Editing a minibinder against a Pseudomonas DUF6124 protein

The target was a DUF6124 family protein from an unclassified Pseudomonas, possibly just one domain of it.

Target sequence: MDKIIPDPPRLIAHPSLTQQQALNHASDMLRSVQIAADEFGESLDGTARQKMFSILHQIEGIAAMVDHSLAAS

Starting minibinder: MKKVKFKMAEEPPEVGIPILEGELDDNKVYLYALDEDTIVIKIEDEDGDELYIDLERDEDGNLDVELYEKEN

The predicted pose of the binder on its target:
């Protein structure tokens, strides 16, 4: 309903959404974006294509960081 | 029926404290979880240029991705 409070406290809005739960949600969303970004990038040309695949590589790296963090738990 | 849509945003998303931060290929990266269906990624390159990737999931599992670039 409302915005997450932008104060110094963590943005995990309630004890029921732990960092591990947030990372799991992030992992799921990042996987979906990776697939879609790859497909979308294949439909692009020139500079736009290069930019999309550069973004995809960053997303892949971040997804790996998320998955690593989940595995360390 | 899981679709992903990409858009360019006019404003950066509002974020708070990242749940994960690190470096990838000389870029600083930050991950924010605003709620269970909303995450934001911030990527800052060596020149200080920023890319925000805002991911929002709806009730049907469709994902809206908004991109915002800030030049310096």
């Amino acid at each position: 309903m409302d915005k997450i409070i932008p104060d110094p406290p963590r943005l995990i809005a309630h004890p029921s959404l732990t960092q591990q739960q947030a990372l799991n949600h992030a992992s799921d969303m990042l996987r979906s974006v990776q697939i879609a970004a790859d497909e979308f990038g294949e439909s692009l040309d020139g500079t736009a294509r290069q930019k999309m695949f550069s973004i995809l590589h960053q997303i892949e790296g971040i997804a790996a960081m998320v998955d690593h963090s989940l595995a360390a738990s | 029926m899981k679709k992903v849509k990409f858009k360019m945003a006019e404003e950066p998303p509002e974020v708070g404290i990242p749940i994960l931060e690190g470096e990838l290929d000389d870029n600083k990266v930050y991950l924010y979880a605003l709620d269970e269906d909303t995450i934001v990624i911030k990527i800052e390159d060596e020149d200080g240029d920023e890319l925000y990737i805002d991911l929002e999931r709806d009730e049907d599992g469709n994902l809206d991705v908004e991109l915002y670039e800030k030049e310096n």

Nothing here was measured: the structures were computed, and each change in binding reflects how a prediction judged that variant's interface.

The first step changed binder leucine 34 to methionine. Leu34, in the third strand, had no lasting contact with the target. Predicted binding was about the same. Met34 found no partner either, so exchanging one nonpolar side chain for another probably mattered little there. The starting design remained the template, the best design so far and the basis for the next edit.

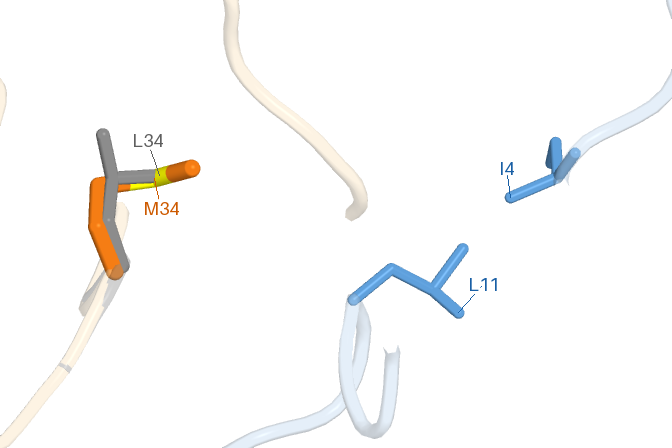
Leucine 34 to methionine near target Ile4 and Leu11, with the old side chain in gray, the new one in orange and target residues in blue. In every panel, a dashed line is a polar contact in that particular model; the description keeps to bonds found in a majority of the models.

Next came phenylalanine 6 to glutamate, in the first strand. The ring of Phe6 lay against the target's Ala36, Ala37, Phe40 and Met52. The predicted effect was strongly negative, and the edit was dropped. The variant could not be placed on the target with confidence, so its contacts were unknown. A charged carboxylate would likely be a poor substitute for a ring on such a greasy patch.

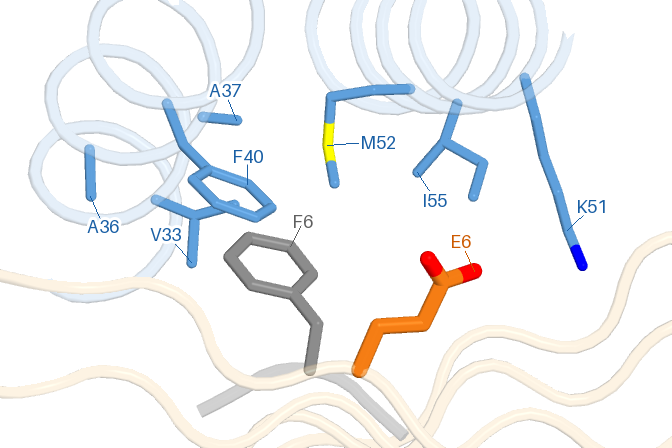
Phenylalanine 6 to glutamate, with target residues including Ala36, Ala37, Phe40 and Met52.

The third step changed isoleucine 17 to glutamate, in a loop where Ile17 touched the target's Pro8. Predicted binding hardly moved, and the template stayed. Glu17 made no consistent contact, which suggested that the touch on Pro8 had contributed little.

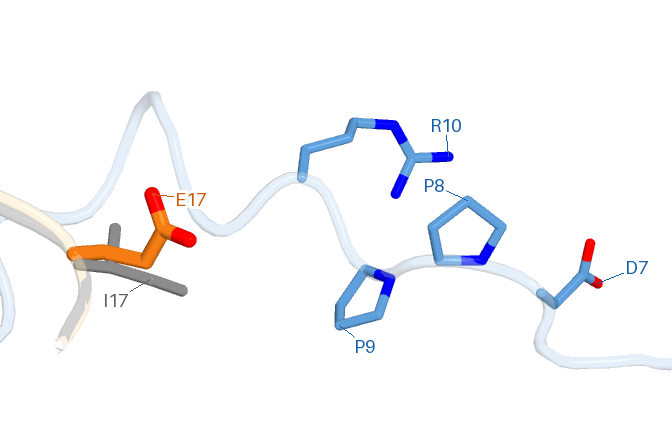
Isoleucine 17 to glutamate beside target Asp7, Pro8, Pro9 and Arg10.

In the sixth strand, leucine 63 was changed to tyrosine. Leu63 rested on the target's helical residues Met29 and Val33. This was predicted to impair binding and was not kept. Tyr63 held both contacts and reached Ser32 too, while the binder's Val65 picked up target Val33. The added contacts did not explain the loss, though a broad, rigid ring may have fitted less comfortably than leucine.

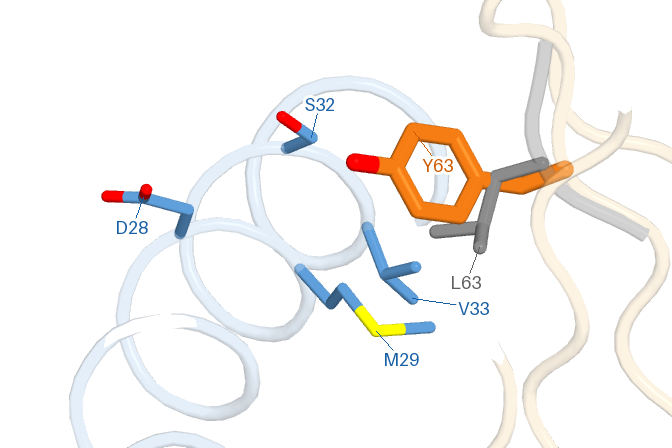
Leucine 63 to tyrosine with target Asp28, Met29, Ser32 and Val33.

The fifth step took the same leucine 63, with its hold on target Met29 and Val33, to glutamate. The predicted effect was negative, so leucine stayed. Glu63 only grazed target Met29, Ser32 and Val33, probably because a charged group had little to gain from that mostly nonpolar surface.

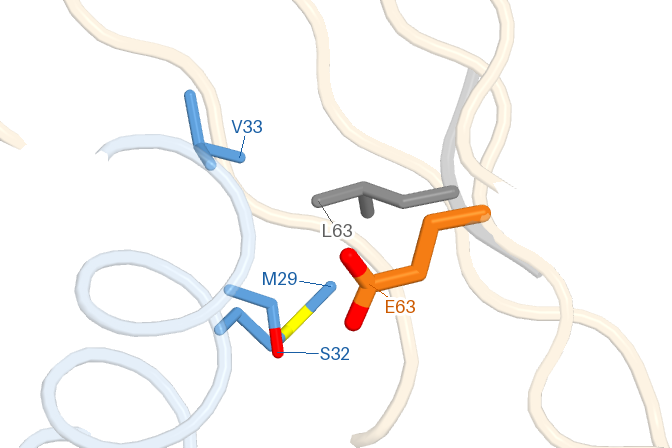
Leucine 63 to glutamate with target Met29, Ser32 and Val33.

Phenylalanine 6 to tyrosine then added a hydroxyl to the ring that met target Ala36, Ala37, Phe40 and Met52. The edit was predicted to impair binding severely and was discarded. Tyr6 still touched Phe40 and Met52 and hydrogen-bonded to the backbone of Ala37, but no longer nestled against the two alanines. The binder's Leu55 and Leu63 lost target Met29, while its Ile53 gained target Ile55. Accommodating the hydroxyl may have shifted the binder. Together with the glutamate result, this suggested that the site wanted a wholly nonpolar side chain.

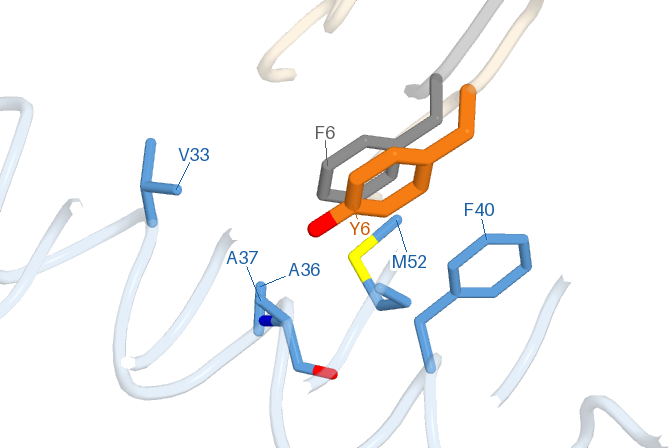
Phenylalanine 6 to tyrosine with target Val33, Ala36, Ala37, Phe40 and Met52.

Nearby in the first strand, valine 4 was changed to leucine. Val4 sat against the target's Ala36. The effect on predicted binding was negative, and valine was retained. Leu4 touched both Ala36 and Ala37, but the binder's Ile43 lost target Ile62. The longer side chain may have nudged the binder out of position, and leucine also tends to favor strands less than valine does.

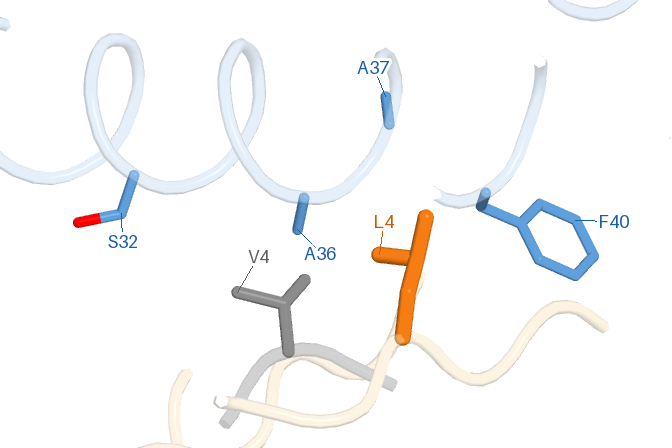
Valine 4 to leucine with target Ser32, Ala36, Ala37 and Phe40.

The eighth step changed leucine 63, the partner of target Met29 and Val33, to phenylalanine. It was predicted to impair binding, leaving the template unchanged. Phe63 touched target Met29, Ser32 and Val33, but binder Ile43 lost target Ile62 and binder Leu55 lost target Met29. Since both rings and glutamate had fared worse than leucine, the position seemed to need moderate size as well as nonpolar character.

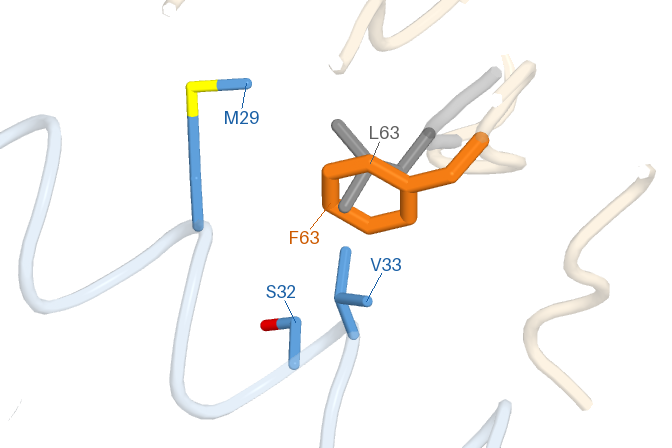
Leucine 63 to phenylalanine with target Met29, Ser32 and Val33.

Arginine 57 to methionine followed, in the fifth strand, where Arg57 leaned on the target's Met29. The predicted effect was negative, and the edit was set aside. Met57 touched the same residue, so the contacts offered no explanation. Arginine's length or charge may have mattered.

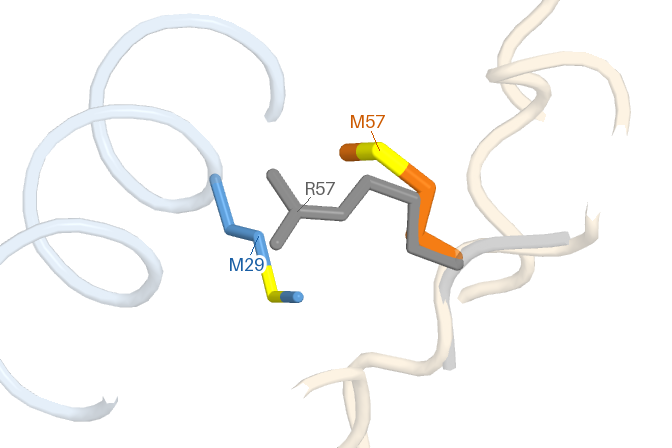
Arginine 57 to methionine beside target Met29, with the old binder laid onto the new pose.

The tenth step changed glycine 16 to threonine, in a loop where Gly16 just brushed the target's Leu11. Predicted binding was essentially unchanged, and the edit was not adopted. Thr16 had no regular partner on the target, so this loop, like at position 17, seemed to contribute little.

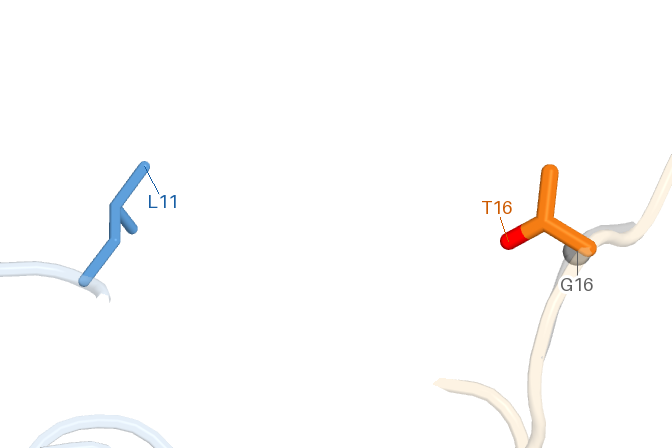
Glycine 16 to threonine near target Leu11.

Glutamate 50 was then changed to isoleucine. Glu50, in the fifth strand, made no sustained contact with the target. The edit was predicted to improve binding, and this variant became the template. Ile50 made no such contact either, so any benefit was presumably indirect. Isoleucine favors strands and may have steadied this one, which presented binder Leu51 and Ile53 to target Ile55 and Ile59.

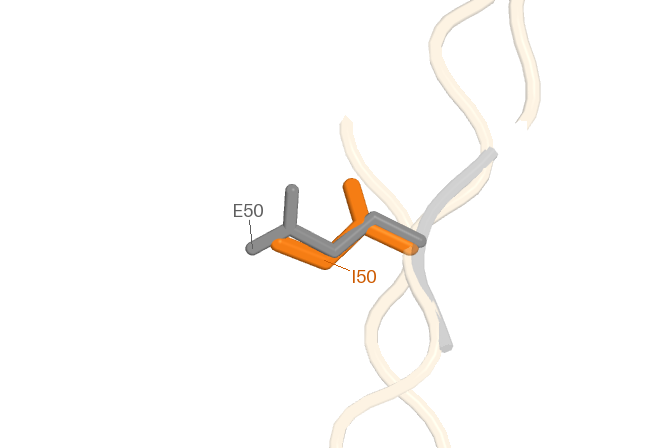
Glutamate 50 to isoleucine, with no target residue close enough to be drawn.

On the template carrying Ile50, isoleucine 19 was changed to asparagine. Ile19, in the second strand, lay against the target's Ala22 and Leu23. The predicted effect was negative, so isoleucine stayed. Asn19 hydrogen-bonded to target Gln19 through both backbone and side chain but gave up the nonpolar contacts. Binder Leu31 and Ala33 gained target Ala26 and Ala22, respectively, while binder Leu63 lost target Met29. The polar bonding apparently could not make up for the lost packing.

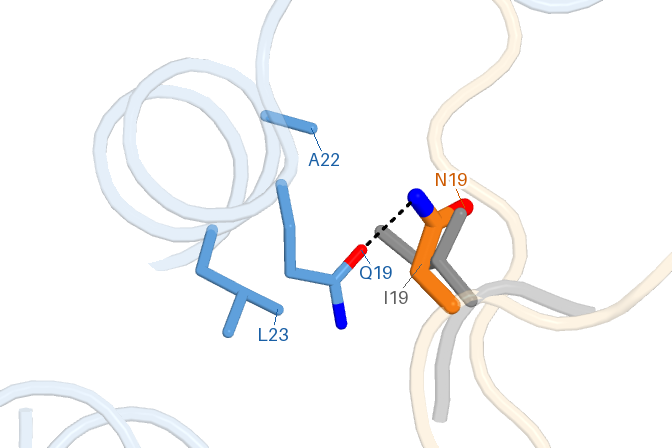
Isoleucine 19 to asparagine with target Gln19, Ala22 and Leu23.

The thirteenth step changed arginine 57, still resting on target Met29, to tyrosine. This was predicted to impair binding and was not carried forward. Tyr57 kept Met29 and added a hydrogen bond to target Ser32, while the binder's Glu36 lost target His25. As with methionine, touching Met29 did not seem enough to replace arginine.

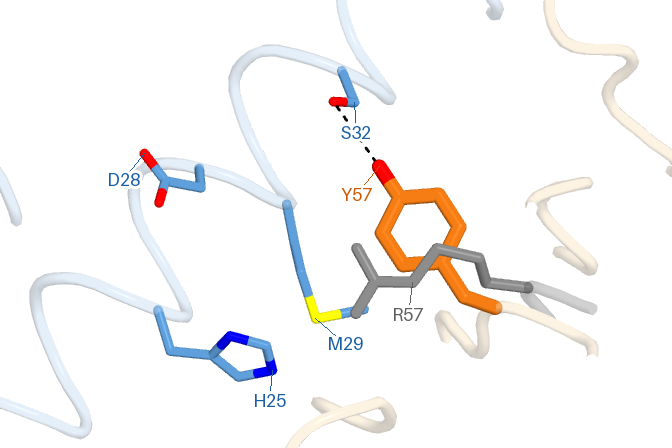
Arginine 57 to tyrosine with target His25, Asp28, Met29 and Ser32.

Arginine 57 to leucine was another edit at the same contact with target Met29. Its predicted effect was strongly negative, and arginine remained. Leu57 also touched Met29, so the contacts did not account for the drop. All three replacements removed a positive charge, and leucine had the shortest reach. Attraction to the target's nearby Asp28 was one possible reason, although no salt bridge to it was seen.

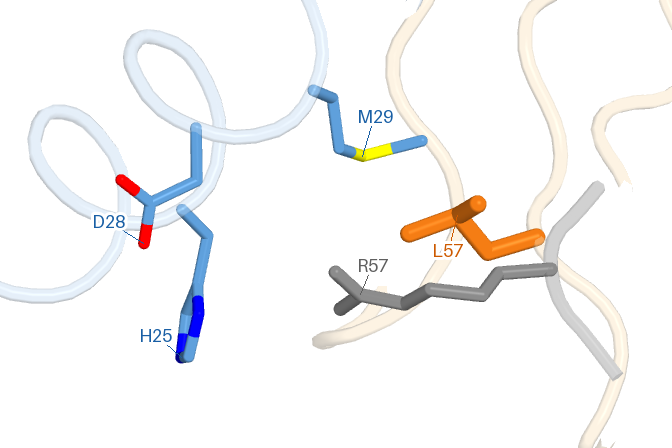
Arginine 57 to leucine with target His25, Asp28 and Met29.

In the sixth strand, leucine 67 was changed to phenylalanine. Leu67 made only glancing contact with the target's Ile55. The predicted effect was positive, and Phe67 joined Ile50 in the template. The ring settled against both Met52 and Ile55 of the target, probably filling nonpolar space that leucine had left open.

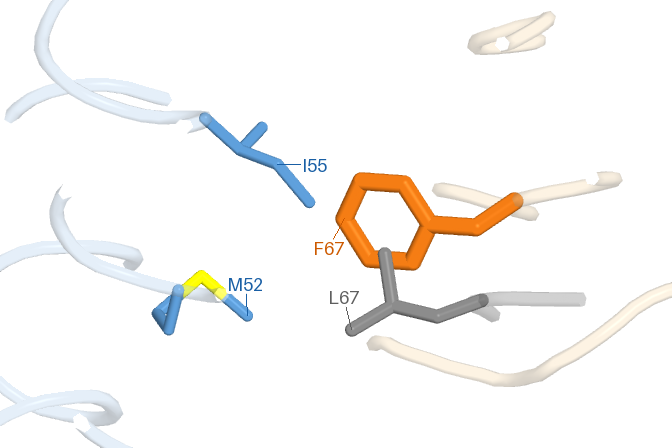
Leucine 67 to phenylalanine with target Met52 and Ile55.

The sixteenth step changed tyrosine 52 to tryptophan, in the fifth strand, where Tyr52 had no persistent target contact. Predicted binding stayed about level, and the template was kept. Trp52 had none either, so its larger ring probably added nothing to the interface.

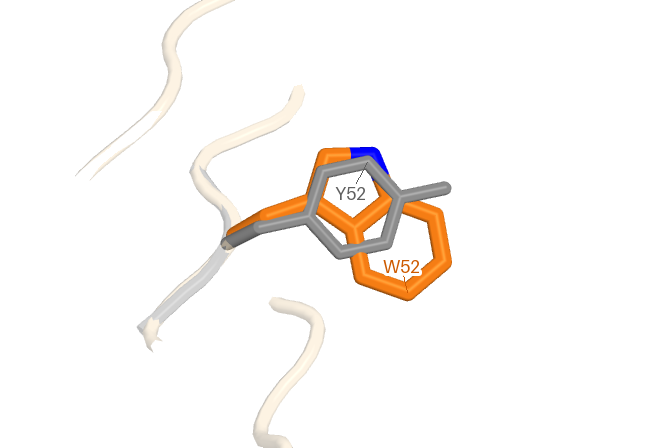
Tyrosine 52 to tryptophan, with no target residue close enough to be drawn.

The best design overall carried two edits, glutamate 50 to isoleucine and leucine 67 to phenylalanine. It was predicted to bind far better than the start, with a confidently modelled interface.

Final minibinder: MKKVKFKMAEEPPEVGIPILEGELDDNKVYLYALDEDTIVIKIEDEDGDILYIDLERDEDGNLDVEFYEKEN

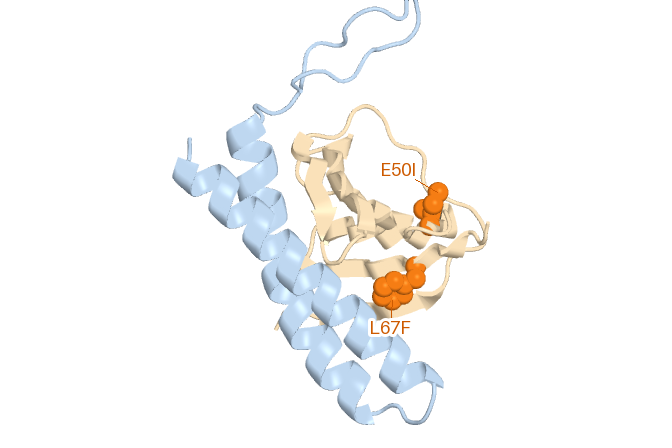
The final complex, with the target in pale blue, the binder in pale orange and the side chains that differ from the start as orange spheres.

The predictions favored a binder that laid nonpolar strand residues across the target's helices. Binder Phe6 needed an unadorned ring against target Ala36, Ala37 and Phe40, with a small Val4 beside it. Binder Ile19 suited target Ala22 and Leu23, a medium-sized Leu63 suited target Met29 and Val33, and the larger Phe67 suited target Met52 and Ile55. Arginine was preferred at binder position 57, beside target Met29, and isoleucine at position 50, away from the contact surface.

Untested positions completed the modelled interface. Binder Leu20, Leu24, Val29, Ile41 and Ile43 covered the target stretch from Gln58 to Val66, binder Ile39 and Leu55 met the stretch from Ala26 to Val33, and binder Leu51 and Ile53 held target Ile55 and Ile59. Binder Asp25 and Asn27 hydrogen-bonded to target His57 and Gln58, and binder Glu69 formed a salt bridge with target Lys51.

The predictions argued against polar groups at binder positions 6, 19 and 63, extra bulk at 4 and 63, and the uncharged replacements tried for Arg57. They favored adding size where nonpolar target surface lay just out of reach, and did not reward new contacts or hydrogen bonds that came at the cost of existing packing.